The starting design is an antibody Fv, a heavy and a light variable domain, set against a bacterial HTH deoR-type domain-containing protein. Nothing here is measured in a lab: every structure and every effect is a computed prediction.

Target sequence: MQFGIPKPKYFYDMSGFWVKFSKDVFDMDYLKSLGLNERQIQAIKFVKVNGKITNSEYQANYGVARNTATRDLAEMVGKGILKSSETKGAGSYYEL

Starting design: VH: QVQLQESGPGLVKPSETLSLTCTVSGYSSSSAYQENWIRQPFGKGLEWMGYINSNGNTNFNPSLKNRVTISRDTSKNQFSLKLSSVTAADTAVYYCARIYLLRPEYYWGQGTTVTVSS VL: DIQMTQSPSSLSASVGDRVTITCRASQDISKALNWYQQKPGKAPKLLIYYTYRLASGVPSRFSGSGSGTDYTFTISSLQPEDIATYFCQQNYSNSSTFGGGTKLEIK

Here is the predicted structure of the unmutated complex.
Amino acid sequence: MQFGIPKPKYFYDMSGFWVKFSKDVFDMDYLKSLGLNERQIQAIKFVKVNGKITNSEYQANYGVARNTATRDLAEMVGKGILKSSETKGAGSYYEL
Amino acid sequence: QVQLQESGPGLVKPSETLSLTCTVSGYSSSSAYQENWIRQPFGKGLEWMGYINSNGNTNFNPSLKNRVTISRDTSKNQFSLKLSSVTAADTAVYYCARIYLLRPEYYWGQGTTVTVSS
Amino acid sequence: DIQMTQSPSSLSASVGDRVTITCRASQDISKALNWYQQKPGKAPKLLIYYTYRLASGVPSRFSGSGSGTDYTFTISSLQPEDIATYFCQQNYSNSSTFGGGTKLEIK
């Protein structure tokens, strides 16, 4: 239930972080313009804070069945907003 | 910063397959992205041809129908375009581009001219 | 498939002039509209995304506005280095499309 200010772990990944931090657009209006629904927008914010999200976490966080979570996550992957893990089945996850 | 460079033949005969490769180099984010091909006939506007994203999913311009294939080789930091059955109408400058939607950040190659002629 | 109608196709203006270019989408694109500058012989450069947000390093004389289907790009005071072709792009659908472009020349 800890949805506070994002932990600054992105500051420790020096690769593109300064550019990413200064230019990241995580507001509701822009994300809606990419065709995302409210669950998907919250999932992106969740991934920013926590590093990843699983299908089970998506279901629990947003109160949806597995099929809805799968469809929502697959849409973000297809748009190139999230990446799916190489791991399949148990242990699979999604990240930015 | 991320740099992109197109490579491939500048001249292709009609009915053959146009094949281009884009090499991605430089410092890049680990974030999800789309890798796009865009072309521009001389004196005309830009036409989006399609993308392959960081997960390997593709999406193509319906007006190019089944003539376009986009693939990638992540071990070489490359992605490629194949356009089949070319005609003179396919003569254009071809650009590759990597797009990070959430930044957003857009990185374009310098473009390569492909002429379709006998 | 979302069609983008851009006007005018060409434009001549003097240094210091206010320049306006428009794009109309065939359907509501929820402000998912980008503007690019392309100088002769070079790749396009993103100037504006999400209708009005300036890309990094873009001078403040460039601006954008609009909503729904109607979008406008403005250069508040034209500079000599602004000679280029400008075009819009909708990024609302997975099958992105560009406007036809506006060639801008200095008188």
């Amino acid at each position: 239930m800890q949805f506070g200010i994002p932990k600054p772990k992105y500051f420790y990944d020096m690769s593109g972080f300064w550019v990413k931090f200064s230019k990241d657009v995580f507001d509701m209006d822009y994300l809606k313009s990419l065709g995302l629904n409210e669950r998907q927008i919250q999932a992106i914010k969740f991934v920013k804070v926590n590093g990843k999200i699983t299908n089970s976490e998506y279901q629990a966080n947003y109160g949806v069945a597995r099929n809805t979570a799968t469809r929502d996550l697959a849409e973000m992957v297809g748009k190139g907003i999230l990446k799916s893990s190489e791991t399949k089945g148990a242990g699979s996850y999604y990240e930015l | 910063q991320v740099q992109l460079q197109e490579s491939g033949p500048g001249l292709v005969k009609p009915s053959e397959t146009l094949s281009l490769t884009c090499t991605v180099s430089g410092y890049s984010s680990s974030s999800a992205y789309q890798e796009n091909w865009i072309r521009q006939p001389f004196g005309k506007g830009l036409e989006w041809m399609g993308y392959i994203n960081s997960n390997g999913n593709t999406n193509f311009n319906p007006s190019l129908k089944n003539r376009v294939t986009i693939s990638r080789d992540t071990s070489k930091n490359q992605f490629s375009l194949k356009l089949s059955s070319v005609t003179a109408a396919d003569t254009a400058v071809y650009y590759c581009a990597r797009i990070y939607l959430l930044r957003p950040e857009y990185y374009w190659g310098q473009g390569t001219t492909v002429t379709v002629s006998s | 498939d979302i069609q983008m109608t851009q006007s005018p196709s060409s434009l001549s203006a003097s240094v210091g002039d206010r320049v306006t270019i428009t794009c109309r989408a065939s359907q509501d694109i929820s402000k998912a509209l980008n503007w690019y500058q392309q100088k002769p012989g070079k790749a396009p450069k993103l100037l504006i995304y999400y209708t009005y947000r300036l890309a990094s390093g873009v001078p403040s004389r460039f601006s954008g506005s609009g909503s729904g289907t109607d979008y406008t790009f403005t250069i508040s005071s034209l500079q000599p280095e602004d000679i280029a072709t400008y075009f819009c792009q909708q990024n609302y659908s997975n099958s992105s499309t560009f406007g036809g472009g506006t060639k801008l020349e200095i008188k």

Binder residues carry H: or L: for the heavy or light chain, and target residues have no prefix. Numbering runs sequentially along each chain rather than by an antibody scheme.

The antibody spans two patches of the target. At the first, a helix ends in V77, G78 and K79 and gives way to a loop. H:Q34, H:Y51 and H:N53 hydrogen-bond to the backbone of that helix end, while H:A32 rests against I81, L82 and K83 in the loop. The second patch surrounds Y30, on another helix. Here L:Y49 and L:Y50 lie against Y30, the backbone of H:L101 hydrogen-bonds to it, and L:R53 forms a salt bridge with D27. H:L102 links the patches by touching both F26 and I81.

## H:S30R/H:Y51F

Could H:S30R/H:Y51F weaken the interaction with the target? Unlikely; it is predicted to stay similar, so the starting design is kept.

In CDR-H1, H:S30 bonds to K83 through its backbone, which arginine does just as well. In CDR-H2, phenylalanine lacks the hydroxyl of H:Y51, so it loses the hydrogen bond to the G78 backbone and only grazes that residue. The salt bridge from H:R103 to D24 also disappears. These bonds may be worth little, though one mutation could be masking the other.

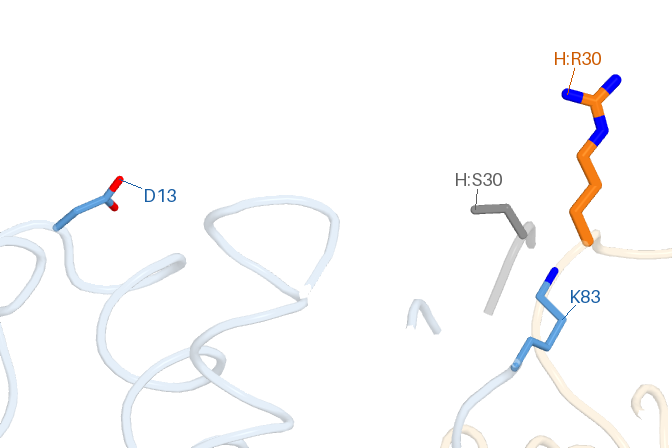
H:S30R is shown with target D13 and K83, with the old side chain in gray, the new one in orange and the target's residues in blue. These views use one predicted model apiece and draw its polar contacts as dashes; the text counts only contacts that most of the models share.

## L:S56G

Does the L:S56G variant show enhanced affinity over the best design so far? No, predicted affinity is comparable, and the mutation is left behind.

Neither serine nor glycine holds a lasting contact with the target from this spot in CDR-L2, so removing the side chain probably takes nothing from the interface.

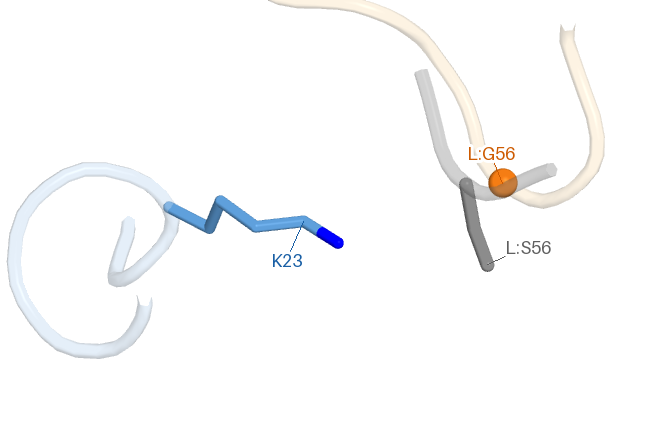
L:S56G is shown with target K23.

## H:S30Y/L:Y50N

Can you tell whether H:S30Y/L:Y50N loses or gains affinity? It gains predicted affinity, and both mutations enter the best design so far.

H:Y30 trades the serine's backbone bond to K83 for packing and a hydrogen bond with D24. Its neighbour H:S31 now meets K83 and E95 and bonds backbone to backbone with L96. In CDR-L2, L:Y50 covers D29, Y30 and S33 and bonds to the D29 backbone, whereas the smaller asparagine touches Y30 and bonds to S33. The bond from L:N94 to K79 is lost. The wider reach of CDR-H1 is a plausible source of the gain, but this variant cannot separate the two mutations.

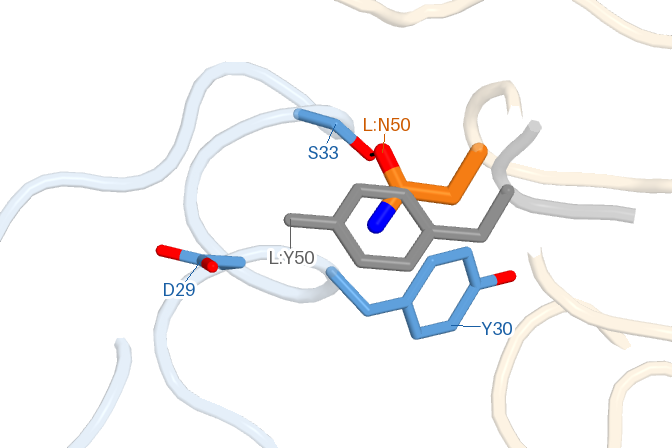
L:Y50N is shown with target D29, Y30 and S33.

## L:R53Y

Could L:R53Y weaken the interaction? Probably not; modelled binding stays about the same, and arginine is retained.

L:R53 lies against D27 and pairs with its charge. Tyrosine gives that up and merely brushes D29, while H:L102 picks up contact with F26. An exposed salt bridge often earns little because water competes for both charges, which may be why its loss is tolerated.

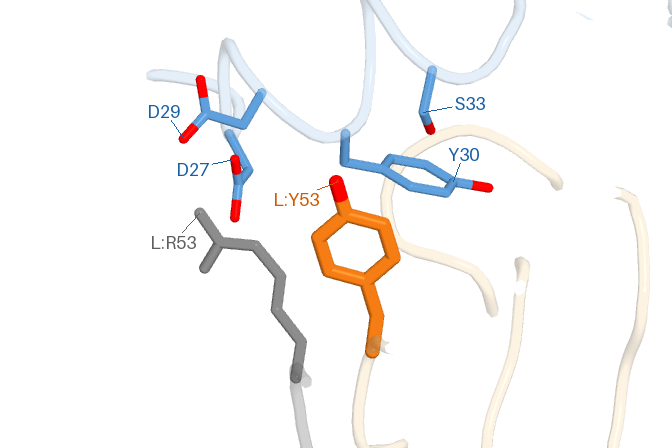
L:R53Y is shown with target D27, D29, Y30 and S33.

## H:A32V

Does H:A32V enhance affinity over the best design so far? No, predicted affinity is greatly diminished, and alanine stays.

The methyl group of H:A32 sits against I81 and L82. With valine, the antibody has no reliably predicted placement, so there are no new contacts to interpret. A reasonable inference is that CDR-H1 lies too close to the target loop to admit a larger side chain.

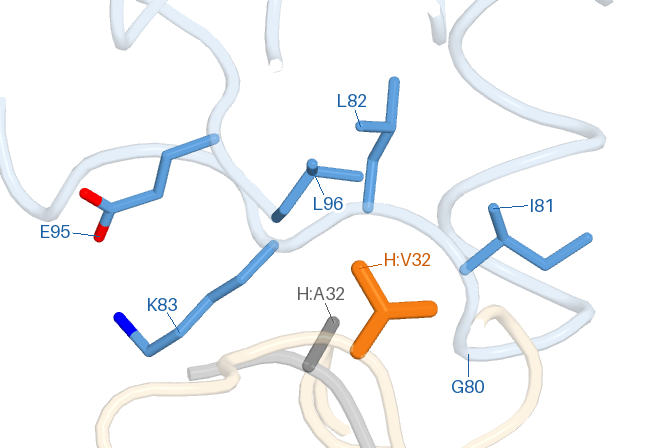
H:A32V is laid onto the earlier design's pose, beside target G80, I81, L82, K83, E95 and L96.

## L:N94S

Would you say that L:N94S loses or gains affinity? It is predicted to gain, and this variant becomes the best design so far.

L:N94, in CDR-L3, by now only skims K79, and serine makes no consistent target contact at all. Over in the heavy chain, H:Y33 gains a backbone-to-backbone hydrogen bond with G80. The shorter side chain may let the antibody settle differently, but the local contacts do not explain the improvement.

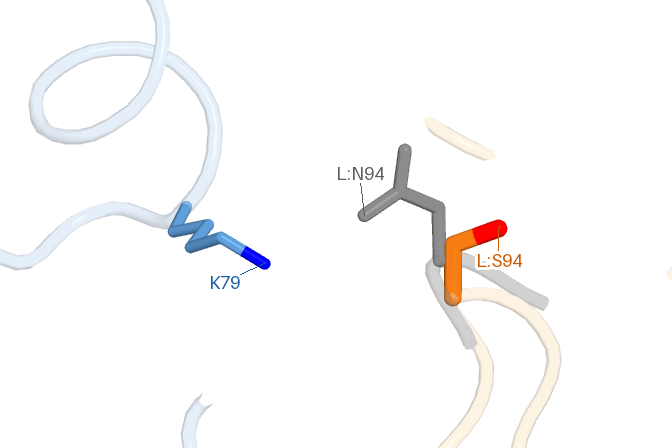
L:N94S is shown with target K79.

## L:N50D

Might L:N50D weaken the interaction with the target? Yes, it is expected to weaken it severely, and the mutation is dropped.

L:N50 rests on Y30, but with aspartate the complex can no longer be placed with confidence. The two side chains are nearly the same shape, which points to charge. CDR-L2 faces D27 and D29, and another carboxylate would probably be repelled there.

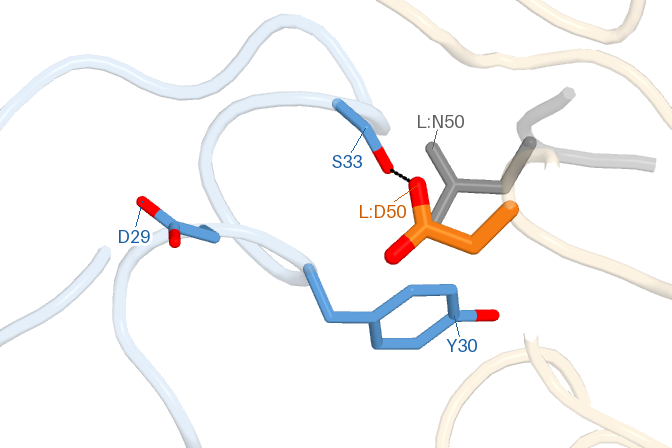
L:N50D is shown with target D29, Y30 and S33.

## L:Y49M

Does the L:Y49M variant bind more tightly than the best design so far? No, computed affinity is diminished, so tyrosine remains.

L:Y49 is a framework residue that leans on Y30. Methionine still touches Y30 and also reaches F21, but the antibody shifts. H:N53 gains contact with G80, and H:N55 bonds to the backbones of V77 and L82. In exchange, H:Y33 loses its bond to G80, H:Y51 its bond to G78, and H:L101 its contact with I81. A flexible chain may position the antibody against Y30 less well than a flat ring does.

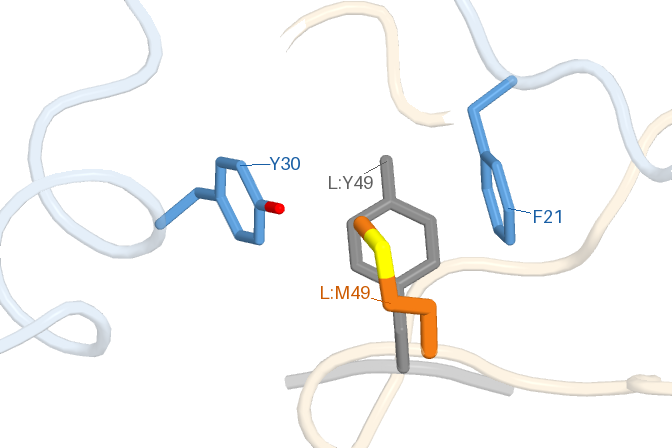
L:Y49M is shown with target F21 and Y30, with the old binder laid onto the new pose.

## H:A32F

Which way does affinity move with H:A32F, toward loss or gain? The prediction is a large loss, and the variant is set aside.

Alanine fits against I81, L82 and K83, while phenylalanine leaves no dependable model of the complex. Valine and phenylalanine differ in shape, yet both are larger than alanine and both fare badly. Lack of room is the simplest reading, since extra hydrophobic surface helps only where it fits.

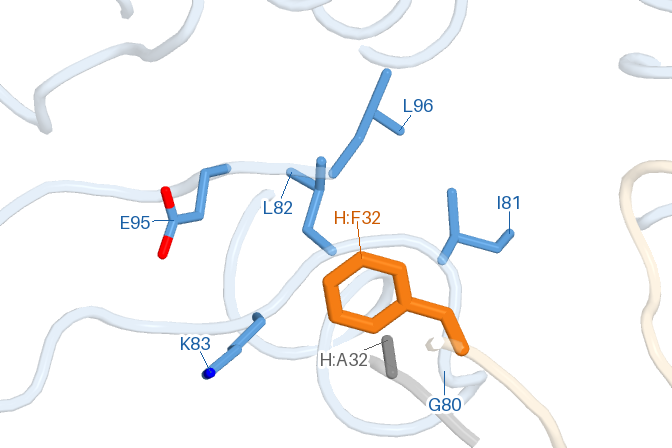
H:A32F is shown with target G80, I81, L82, K83, E95 and L96.

## H:Y33V

Could H:Y33V weaken the interaction? Unlikely; it is predicted to strengthen it, and valine is carried forward.

H:Y33 bonds to G80 through its backbone, whereas valine makes only glancing contact there. CDR-H2, however, engages more closely: H:N53 meets G80, H:S54 bonds to the G80 backbone, and H:N55 bonds to that of V77. Meanwhile H:Y30 lets go of L96, and H:S31 of K83 and E95. Removing the ring seems to favor CDR-H2 at the helix end over some of the CDR-H1 packing.

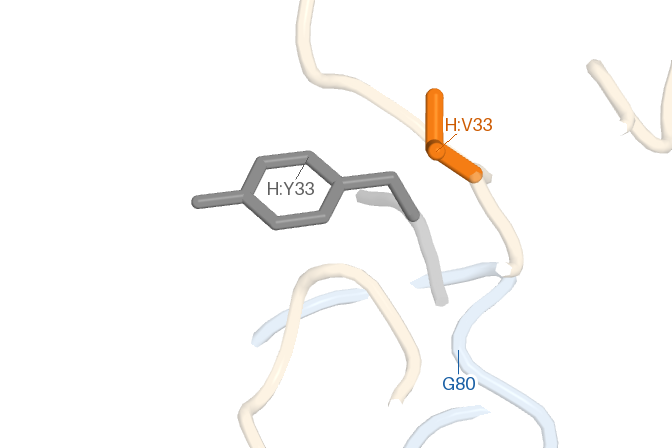
H:Y33V is shown with target G80.

## H:N57D

Does H:N57D show enhanced affinity over the best design so far? No, modelled affinity falls, and asparagine is kept.

H:N57, in CDR-H2, hydrogen-bonds to the backbones of V77 and G78. Aspartate loses both bonds and scarcely reaches V77. The bond from H:S54 to G80 goes too, although L:N50 gains one to S33. The end of a helix exposes carbonyl oxygens that need hydrogen-bond donors. Asparagine has a donor and charged aspartate does not, which likely accounts for the loss.

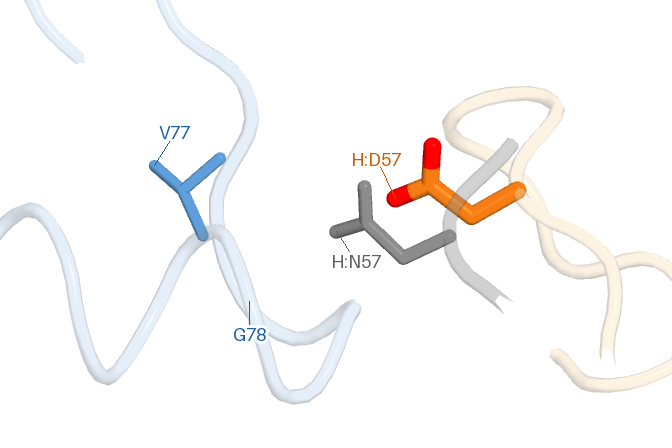
H:N57D is shown with target V77 and G78.

## H:L102M

Who can tell me whether H:L102M loses or gains affinity? It loses predicted affinity, so leucine stays.

From CDR-H3, H:L102 nestles against I44 and I81. Methionine keeps I44 and reaches F26 and L31, but leaves I81. The bonds from H:S54 to G80 and from H:N57 to G78 also vanish. Both side chains are hydrophobic, so the difference may lie in leucine's compact branching and the cost of holding a flexible methionine still.

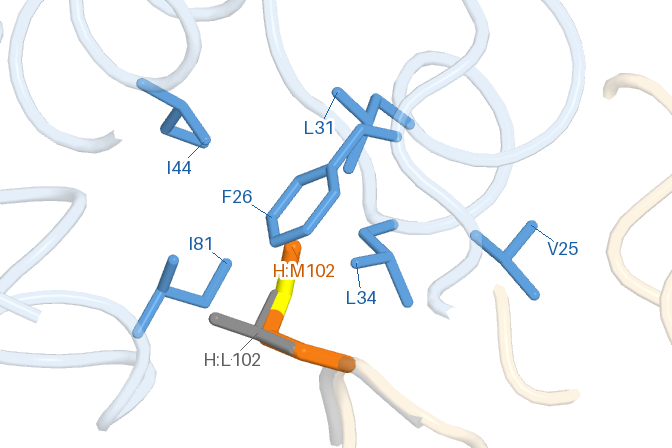
H:L102M is shown with target V25, F26, L31, L34, I44 and I81, with the old binder laid onto the new pose.

## H:L101R/L:Y52L

Could H:L101R/L:Y52L weaken the interaction with the target? Yes, predicted binding is far weaker, and neither mutation is kept.

Beforehand, the backbone of H:L101 bonds to Y30, and L:Y52 bonds to D29. The variant sits differently on the target, with H:R101 bonding to the G80 backbone and lying along K83 and L96, and with L:L52 making no stable contact. A charge may be unwelcome near the hydrophobic surface under CDR-H3, or the bond to D29 may matter. The blame cannot be divided from this pair.

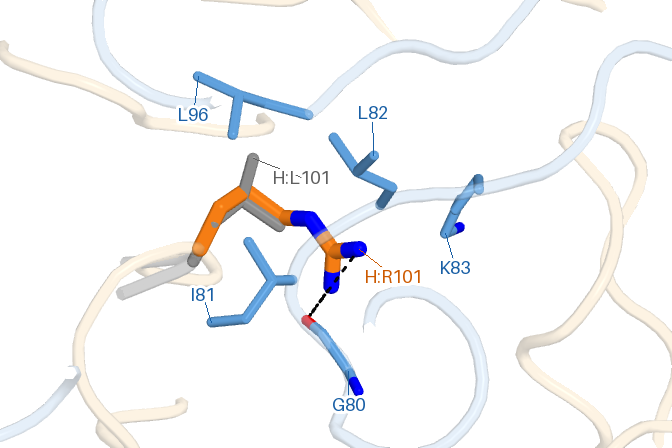
H:L101R is shown with target G80, I81, L82, K83 and L96, with the old binder laid onto the new pose.

## L:Y49Q

Is affinity enhanced in the L:Y49Q variant? No, it is predicted to be diminished, and the best design so far is unchanged.

Glutamine touches Y30 as tyrosine does, and L:N50 gains a bond to S33. Across the interface, however, H:S54 loses its bond to G80, and H:N57 its bonds to V77 and G78. A polar and a nonpolar replacement have now both fallen short, suggesting that the aromatic ring is what suits this position.

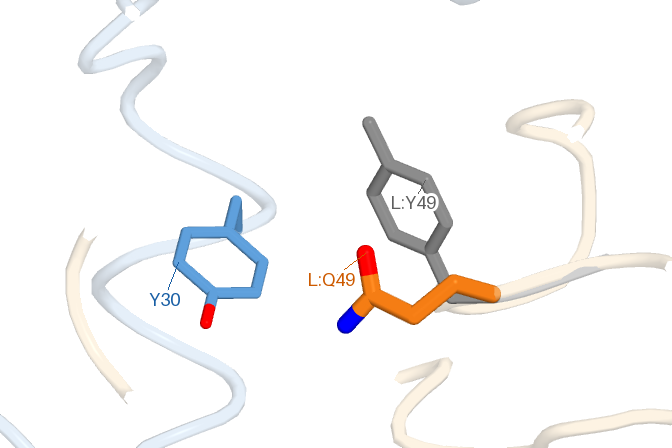
L:Y49Q is shown with target Y30, with the old binder laid onto the new pose.

## L:N50Y

Does L:N50Y lose or gain affinity relative to the best design so far? It gains computed affinity, and the starting tyrosine is restored.

Asparagine bonds to the D29 backbone and touches Y30, whereas tyrosine spreads along the helix over D29, K32 and S33. H:Q34, H:Y51 and H:N53 gain bonds to the backbones of K79, G78 and V77, respectively. The bonds from H:S54 to G80, H:N57 to G78 and H:L101 to Y30 are lost. Broad packing appears to suit this helix better than a small amide does. That also hints that H:S30Y drives the earlier paired gain, though the rest of the design has since changed.

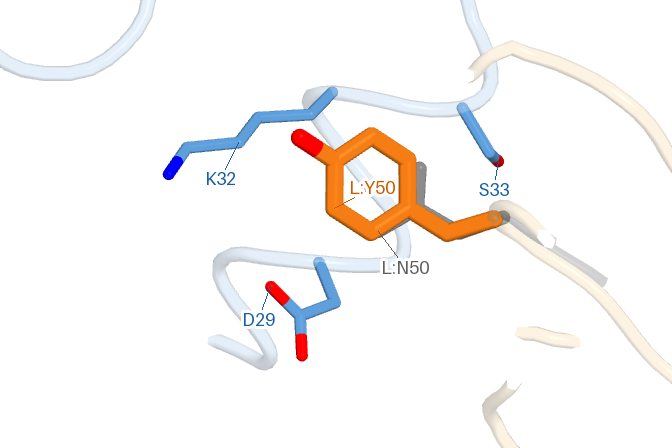
L:N50Y is shown with target D29, K32 and S33, with the old binder laid onto the new pose.

## The resulting design and its lessons

The best design overall carries H:S30Y/H:Y33V/L:N94S. It is predicted to bind far better than the start, and its interface is modelled with confidence.

Final design: VH: QVQLQESGPGLVKPSETLSLTCTVSGYSSYSAVQENWIRQPFGKGLEWMGYINSNGNTNFNPSLKNRVTISRDTSKNQFSLKLSSVTAADTAVYYCARIYLLRPEYYWGQGTTVTVSS VL: DIQMTQSPSSLSASVGDRVTITCRASQDISKALNWYQQKPGKAPKLLIYYTYRLASGVPSRFSGSGSGTDYTFTISSLQPEDIATYFCQQNYSSSSTFGGGTKLEIK

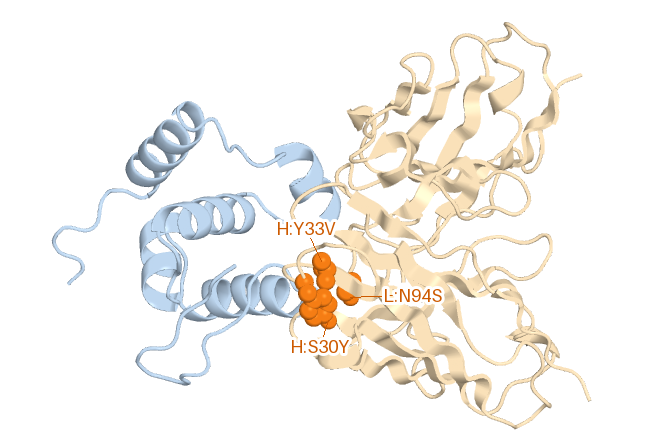
The whole final complex is shown with the target in pale blue, the binder in pale orange and the side chains that differ from the start as orange spheres.

What does this target want from a binder? At the helix end from V77 to K79, the predictions favor neutral hydrogen-bond donors facing the backbone. H:Q34, H:Y51, H:N53, H:N55 and H:N57 supply them, though the hydroxyl of H:Y51 may be dispensable. Beside the adjoining loop, they favor the small H:A32, along with valine over tyrosine at H:33. Serine is preferred to asparagine at L:94, and tyrosine probably helps at H:30, although none of the three changed residues keeps a steady target contact in the final model.

In the middle, the predictions favor branched hydrophobic side chains, with H:L101 against L34, G80 and I81, and H:L102 against F26 and L96. Around target Y30 and its helix they favor rings, above all L:Y49 and L:Y50, joined by H:P104 and H:Y106. L:Y52 and L:R53 meet the acidic edge at D27 and D29, though the arginine appears replaceable.

The predictions argue most strongly against bulk at H:32, negative charge at L:50 and the pair H:L101R/L:Y52L. They also disfavor aspartate at H:57, methionine at H:102 and a flexible chain in place of the ring at L:49.